# Side-chain swaps in an antibody against a Microvirus nonstructural protein

The surface that this antibody Fv covers on the Microvirus nonstructural protein combines a helical face, mixing charged and hydrophobic side chains, with a glycine-rich loop near the end of the target sequence. All structures and outcomes described here come from computation, not from experiment.

Target sequence, possibly a single domain: MILGIYSIRDKKTGYLTPTVDQNDAAAKRNFEHAMMQESNLLFSHPEDYALYRIGDFNSDTGFIVPRDPELIIDGFGYGRGDE

Starting antibody: VH: QVQLVQSGAEVKKPGSSVKVSCKASGGSIRNYIIGWVRQAPGQGLEWVGSVFVLRGSANYARKFQGRVTITADKSSNIAYMELTSLRFEDTAVYYCARYDLSPPPGGKGFSGYYMDVWGQGTTVTVSS VL: QSALTQPPSASGSPGQSVTISCTGTYNDVEDYEYVSWYQQHAGKVPKLMIFEDSKRASGVPDRFSGSKSGNTASLTVSGLQAEDEADYYCSSPGGLVFSMVFGGGTKLTVL

In silico complex, binder last:
């Protein structure tokens, strides 16, 4: 089974410790859930964070295949650079 | 149980602004997302934006960026949508809706969100 | 950001089944992206019918069913009744946190 390897990018410091999730939709929901938790940094500074897919994990073989980072979802302030 | 009641119809001139309110009763919206959807005459539903009430964080559809502000007052249980620099094509019914949240299946995040409670709509007419 | 494509119209006779499709352009409706469906009678507010691809909202008859395969979601109305005549919209999460995209809508006519 191919799982996604995801990292939250802190726009001020870089990519955070990666995690594995079933797919992009599940990772998006987990990211959005974290933004609703008052104790989470994503809650207090949602504009600083975005979710990226950075690789694949094959759970049958244990292999990791890196990807160029792909933006899955930005925090808040989409289009801040659109002006 | 929860009901969303919106402010009354508005008739506005081009270039002016409108602010629509969406008051909840029968439950708090504090921990919810309130979305705004509009429908021009004879047209489909169009997402305008949303606000996470507790944090006050908002996102907007690209076409409204710079003209719309969506806010909420969690203590009064009211969400607001303000649209500025009104154009004739902004004539529409504007709905607020609450996103419903389900418990995470198997402990993973939300199982989903969707608009289960809708306000009655506010007709905004832009005419000279 | 992607669009959801629905046929502009669909029709059927009482007692028949009608299926309305909803297709994403960049696999936005891929197996794991949840789709919801809304019914809107003329002059009325939209009503949630289906969420999480296939779950019926409270009070929705079981003749309404949702499914998804690949990048296409489907709403099936079986045992078609006159009161099912309405506009139907699909929706899924967009590219912004807590954003949504709606399909263009399908006008269902009961013949």
């Amino acid at each position: 089974m191919i799982l996604g390897i995801y990292s939250i990018r802190d726009k001020k410091t870089g990519y955070l410790t990666p995690t594995v999730d079933q797919n992009d939709a599940a990772a998006k929901r987990n990211f959005e859930h974290a933004m609703m938790q008052e104790s989470n940094l994503l809650f207090s500074h949602p504009e600083d964070y975005a979710l990226y897919r950075i690789g694949d994990f094959n759970s049958d073989t244990g292999f990791i295949v890196p990807r160029d980072p792909e933006l899955i979802i930005d925090g808040f302030g989409y289009g801040r650079g659109d002006e | 149980q929860v009901q969303l009641v919106q402010s009354g119809a508005e008739v506005k001139k081009p270039g002016s602004s409108v602010k629509v309110s969406c008051k909840a009763s029968g439950g708090s919206i504090r921990n919810y997302i309130i979305g705004w959807v509009r429908q021009a005459p004879g047209q489909g539903l169009e997402w305008v934006g949303s606000v996470f009430v507790l944090r006050g964080s908002a996102n907007y559809a690209r076409k409204f960026q710079g003209r719309v502000t969506i806010t909420a007052d969690k203590s009064s249980n009211i969400a607001y949508m303000e649209l500025t620099s009104l154009r004739f094509e902004d004539t529409a019914v504007y709905y607020c809706a609450r996103y419903d949240l389900s418990p995470p299946p198997g402990g993973k995040g939300f199982s989903g969100y969707y608009m289960d409670v809708w306000g009655q709509g506010t007709t905004v007419t832009v005419s000279s | 950001q992607s669009a959801l494509t629905q046929p502009p119209s669909a029709s059927g006779s009482p007692g028949q089944s009608v299926t309305i499709s909803c297709t994403g352009t960049y696999n936005d409706v891929e197996d794991y992206e949840y789709v919801s469906w809304y019914q809107q009678h003329a002059g009325k507010v939209p009503k949630l019918m289906i969420f999480e691809d296939s779950k019926r909202a409270s009070g929705v008859p079981d003749r309404f069913s949702g499914s998804k395969s690949g990048n296409t979601a489907s709403l099936t109305v079986s045992g078609l009744q006159a009161e099912d005549e309405a506009d139907y919209y699909c929706s899924s999460p967009g590219g912004l946190v807590f954003s949504m995209v709606f399909g263009g809508g399908t006008k269902l006519t009961v013949l």

HC and LC mark heavy- and light-chain residues, numbered sequentially along each chain; residues without a prefix belong to the target. Each candidate is compared with the parent sequence, the best design up to that point.

## HC S57A and LC E33K

HC Ser57, in CDR-H2, rests against Phe76, while LC Glu33, in CDR-L1, forms a salt bridge with Lys28. Swapping them for alanine and lysine is predicted to be damaging, and the parent sequence stays. No reliable pose emerges. Repulsion between the two lysines is plausible, although neither swap is tested alone.

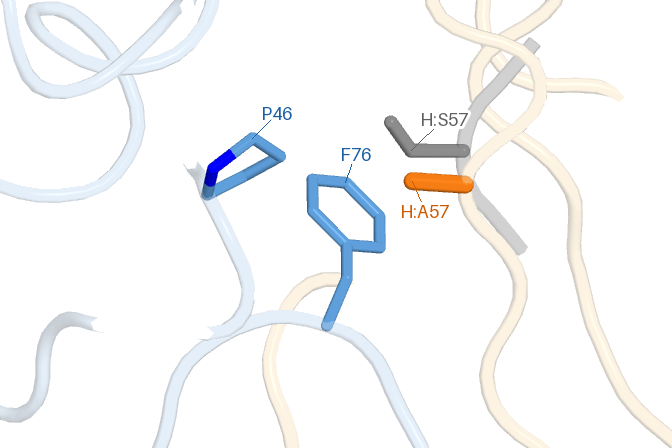
HC S57A near target Pro46 and Phe76, with the old side chain gray, the new one orange and target residues blue. In every panel, a dashed line is a polar contact in that particular model; a bond that most other predictions lack is treated as absent in the text.

## LC D31N

LC Asp31, in CDR-L1, has no persistent target contact. The asparagine candidate outperforms in silico and becomes the parent sequence. LC Asn31 makes no steady contact either, but the pose shifts: the HC Ser111 backbone gains a hydrogen bond to Arg29, and HC Ser57 leaves Phe76. The benefit appears indirect.

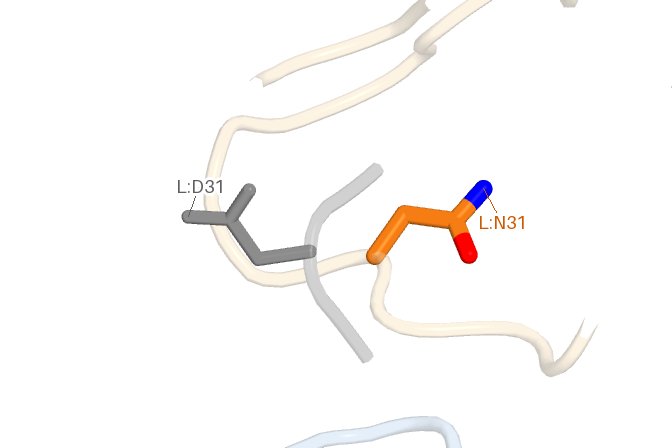
LC D31N, with the old binder laid onto the new pose and no target residue near enough to draw.

## HC Y113D

HC Tyr113, in CDR-H3, only grazes Glu32. Aspartate here is predicted to destabilize the complex and is not kept. It forms a salt bridge with Arg29, and HC Phe52 gains contact with Tyr78, but the HC Ser111 hydrogen bond disappears. Placing a carboxylate near Glu32 may cost more than the bridge returns.

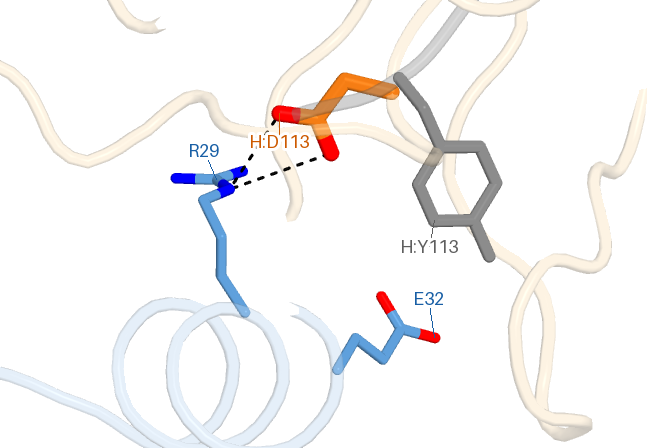
HC Y113D with target Arg29 and Glu32.

## HC N59F and LC Y32H

HC Asn59, in CDR-H2, now brushes Gly77 and Tyr78, and LC Tyr32, in CDR-L1, lies against Asn23. Phenylalanine and histidine together are predicted to be advantageous, and both carry forward. In a shifted pose, HC Phe59 meets Met35 and LC His32 retains Asn23. LC Glu33 gains a bridge to Arg29 and LC Leu96 settles against Gly77 and Tyr78, while the HC Ser111 bond is lost. An aromatic ring suits methionine, but the credit cannot be divided.

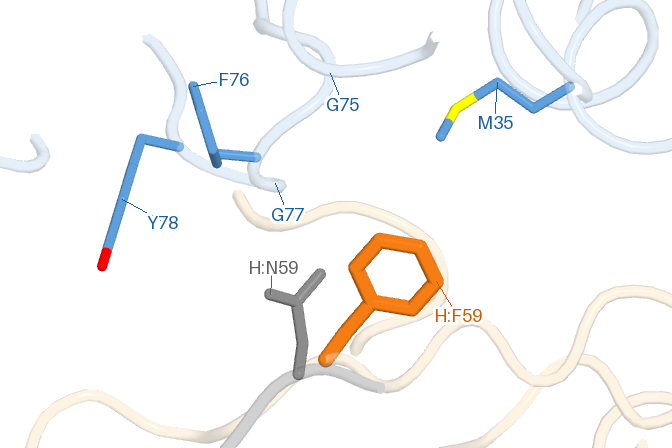
HC N59F with target Met35, Gly75, Phe76, Gly77 and Tyr78.

## LC L96R

LC Leu96, in CDR-L3, contacts Gly77, Tyr78 and Asp82. Arginine is predicted to stabilize the complex and joins the parent sequence. It keeps the Tyr78 contact and forms a salt bridge with Asp82. HC Arg62 and HC Tyr113 gain hydrogen bonds to the Gly81 backbone and Glu32 respectively, though HC Phe59 leaves Met35. Arginine probably suits this spot because its long stem can pack while its tip pairs with the acid.

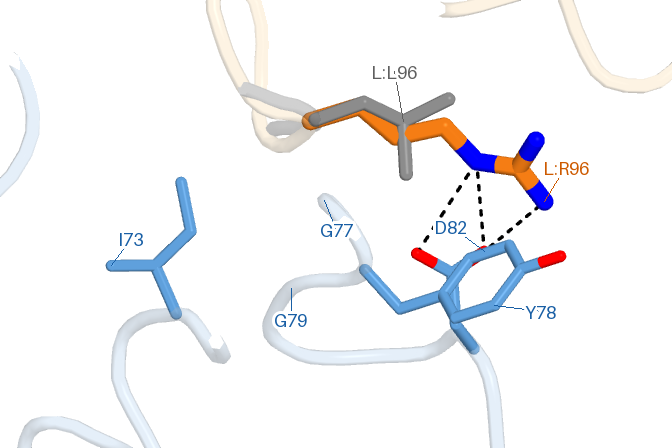
LC L96R with target Ile73, Gly77, Tyr78, Gly79 and Asp82.

## HC Y32E and HC K108G

Neither HC Tyr32, in CDR-H1, nor HC Lys108, in CDR-H3, steadily touches the target. With glutamate and glycine in their places, the candidate underperforms in silico and is dropped. HC Glu32 stays out of contact, HC Gly108 grazes Asn30, and framework HC Arg62 loses its bonds to Gly81 and Asp82. Local contacts do not explain this distant loss.

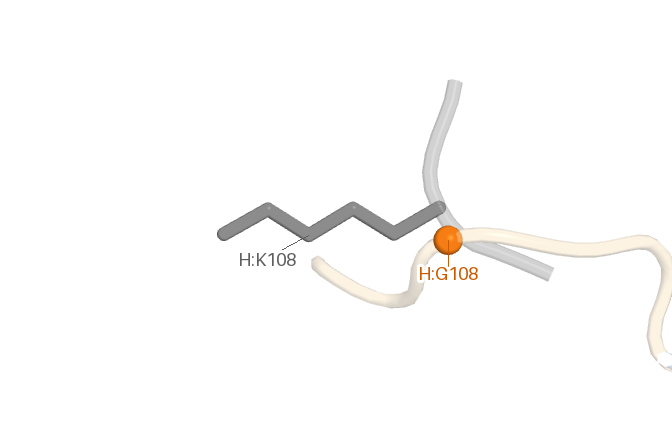
HC K108G, with no target residue near enough to draw.

## HC Y32E and LC G95E

The same HC Tyr32 swap is paired with glutamate at LC Gly95, a CDR-L3 residue that lightly touches Lys28, Ile72, Ile73 and Gly79. This combination outperforms in silico, giving a new parent sequence. LC Glu95 adds a faint contact with Arg80, and HC Glu32 still makes none. LC Pro93 replaces LC Tyr34 against Arg29, and HC Tyr113 releases Glu32. An acid near Lys28 and Arg80 may help, but no salt bridge appears and neither swap is isolated.

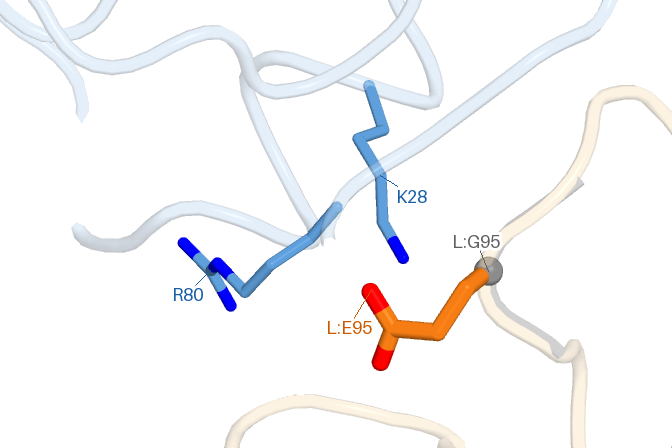
LC G95E with target Lys28 and Arg80.

## HC L101F and LC F98M

HC Leu101, in CDR-H3, and LC Phe98, in CDR-L3, both press on Met36; the latter also lies against Glu32 and hydrogen-bonds to it through its backbone. Swapping in phenylalanine and methionine is predicted to be severely damaging, so the parent sequence stands. The complex has no dependable pose. Both swaps remain hydrophobic, suggesting that shape matters around Met36.

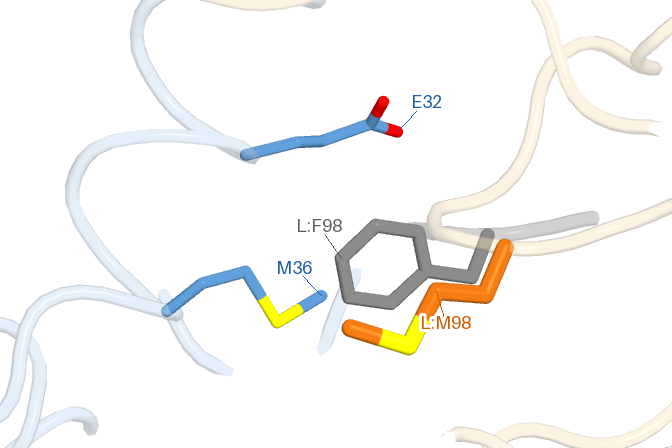
LC F98M with target Glu32 and Met36.

## LC P93W

LC Pro93, in CDR-L3, sits against Arg29. Tryptophan is predicted to destabilize the complex greatly and is discarded. The antibody can no longer be placed with confidence. The bulky indole may not fit, or the loop may need proline's rigidity.

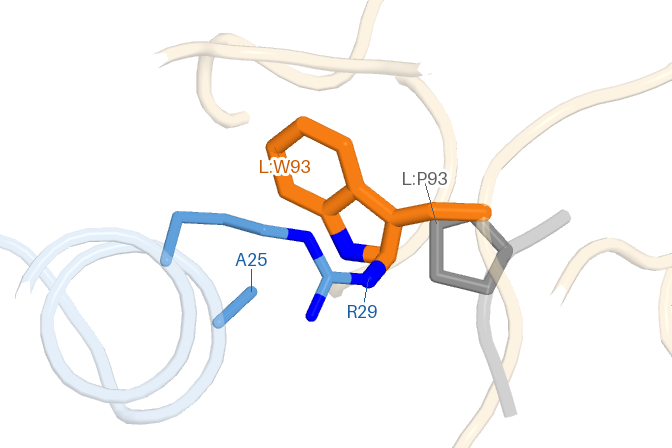
LC P93W with target Ala25 and Arg29.

## HC R55G and LC F98Y

HC Arg55, in CDR-H2, hydrogen-bonds to the Phe43 backbone and lies along Phe43 and Pro46; LC Phe98 contacts Glu32 and Met36. The glycine and tyrosine candidate underperforms badly in silico, and neither swap is retained. Its pose is uncertain. Removing the arginine's contacts or adding a hydroxyl near Met36 could each be responsible.

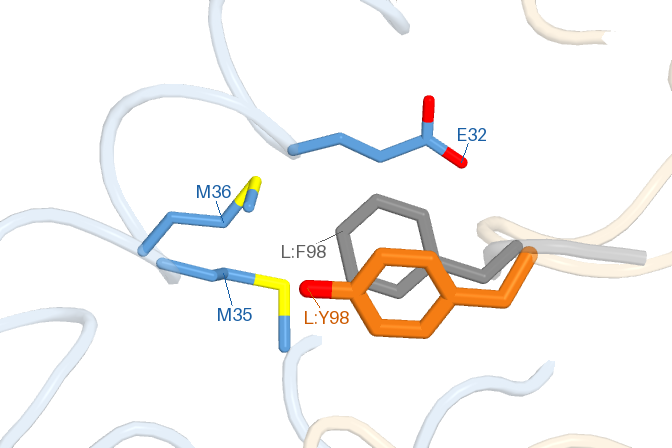
LC F98Y, laid onto the earlier design's pose, with target Glu32, Met35 and Met36.

## LC G94V

The backbone of LC Gly94, in CDR-L3, hydrogen-bonds to Lys28. Valine is predicted to be highly damaging, leaving the parent sequence unchanged. That bond survives and HC Tyr113 regains Glu32, but LC Pro93 leaves Arg29. These modest changes hardly explain the penalty; a branched residue may strain a turn suited to glycine.

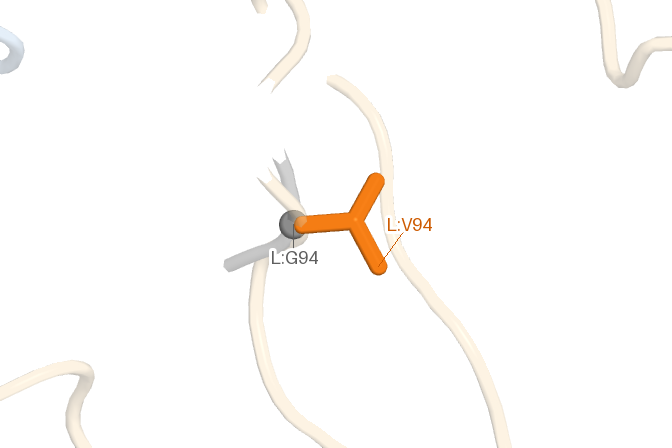
LC G94V, with no target residue near enough to draw.

## HC L101V

HC Leu101, which rests on Met36, is here swapped alone for valine. The candidate underperforms in silico and is set aside. Valine still reaches Met36, yet Arg29 loses its contacts with HC Phe110, LC Glu33 and LC Pro93. Leucine's shape may help position the surrounding loops.

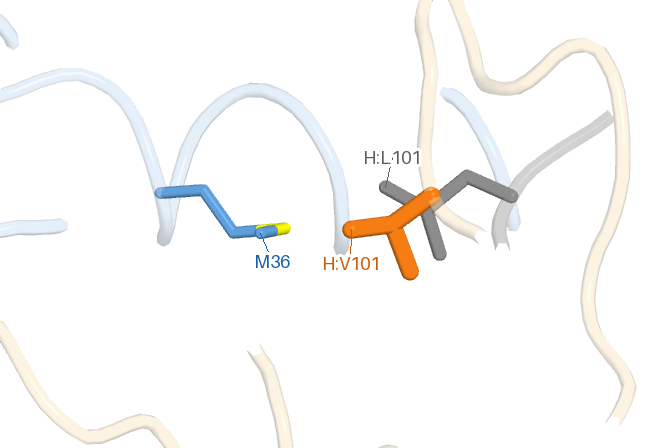
HC L101V with target Met36.

## LC P93G and LC E95P

LC Pro93 contacts Arg29, and LC Glu95 skims Lys28, Ile72, Ile73, Gly79 and Arg80. Swapping them for glycine and proline is predicted to destabilize the complex substantially, and both are rejected. LC Gly93 has no steady contact, LC Pro95 touches only lightly, and LC Glu33 loses both salt bridges. HC Tyr113 and LC Tyr34 regain Glu32 and Arg29 respectively. Moving the proline probably reshapes CDR-L3.

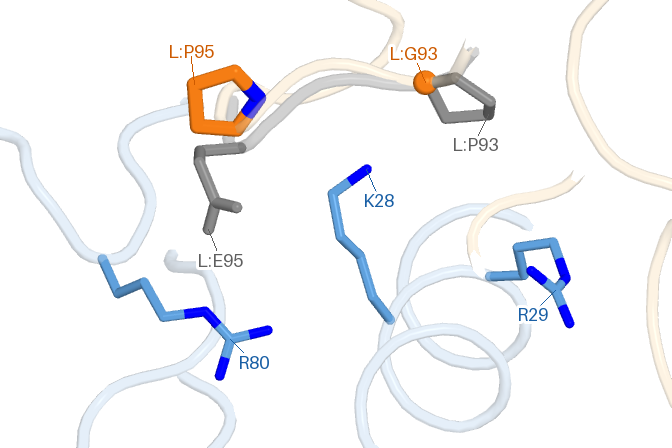
LC E95P and LC P93G with target Lys28, Arg29 and Arg80.

## HC G112A and LC E33Q

HC Gly112, in CDR-H3, grazes Arg29, while LC Glu33 touches Ala25 and bridges to Lys28 and Arg29. Alanine and glutamine are predicted to be very damaging, and the parent sequence remains. HC Ala112 still grazes Arg29, but LC Gln33 keeps only Ala25. LC Pro93 leaves Arg29, and HC Tyr113 bonds to Lys28 and Glu32. The lost charge is the likelier cause, though the added methyl may contribute.

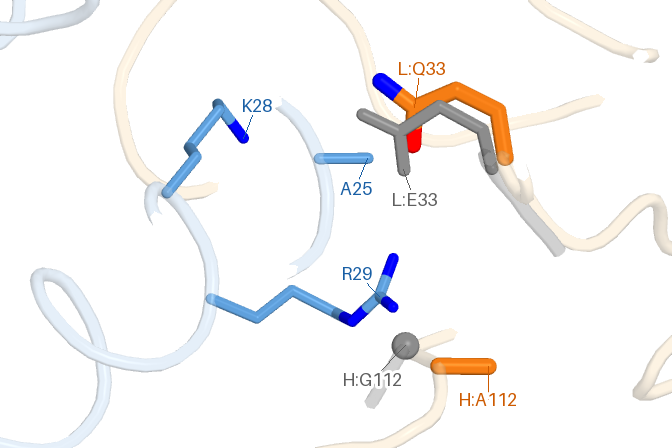
LC E33Q and HC G112A with target Ala25, Lys28 and Arg29.

## LC N31G and LC G94I

LC Asn31 now brushes Asn23, and LC Gly94 makes its backbone bond to Lys28. With glycine and isoleucine, the candidate underperforms in silico and is not adopted. LC Gly31 lacks steady contact, LC Ile94 keeps the bond, and HC Tyr113 engages Lys28 and Glu32. Arg29 loses HC Phe110, LC Glu33 and LC Pro93. Branching may again disturb the turn, though contacts do not explain why the penalty is smaller than with valine.

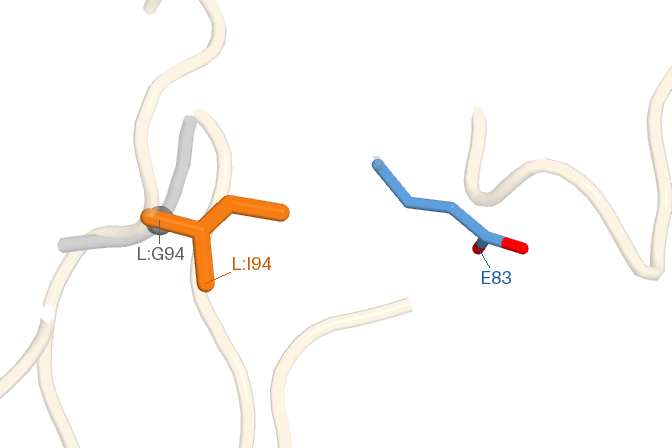
LC G94I with target Glu83.

## What the target asks of a binder

The best design carries HC Y32E and N59F with LC D31N, Y32H, G95E and L96R. It far outperforms the start in silico, with a confidently modelled interface.

Its sequence: VH: QVQLVQSGAEVKKPGSSVKVSCKASGGSIRNEIIGWVRQAPGQGLEWVGSVFVLRGSAFYARKFQGRVTITADKSSNIAYMELTSLRFEDTAVYYCARYDLSPPPGGKGFSGYYMDVWGQGTTVTVSS VL: QSALTQPPSASGSPGQSVTISCTGTYNDVENHEYVSWYQQHAGKVPKLMIFEDSKRASGVPDRFSGSKSGNTASLTVSGLQAEDEADYYCSSPGERVFSMVFGGGTKLTVL

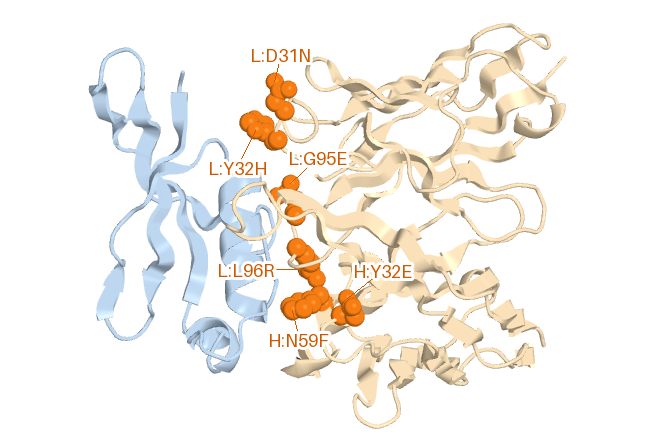
The final complex, target pale blue and binder pale orange, with side chains that differ from the start as orange spheres.

On the helical face, the predictions favor closely fitted hydrophobic residues around Met36, notably HC Leu101 and LC Phe98, and an acid, LC Glu33, facing Lys28 and Arg29. HC Phe52, Leu54 and Arg55 cover Phe43, while HC Phe59 and LC Val97 meet Met35. In the target's terminal loop, Asp82 pairs with LC Arg96 and HC Arg62. At the margins, LC His32 hydrogen-bonds to Asn23 and HC Lys108 bridges to Asp21.

The predictions also favor retaining LC Pro93 and Gly94, probably for loop shape. They disfavor branched residues at LC position 94, aspartate at HC position 113 and resizing the side chains around Met36. Removing the negative charge at LC position 33 also looks costly, although that evidence comes only from paired swaps.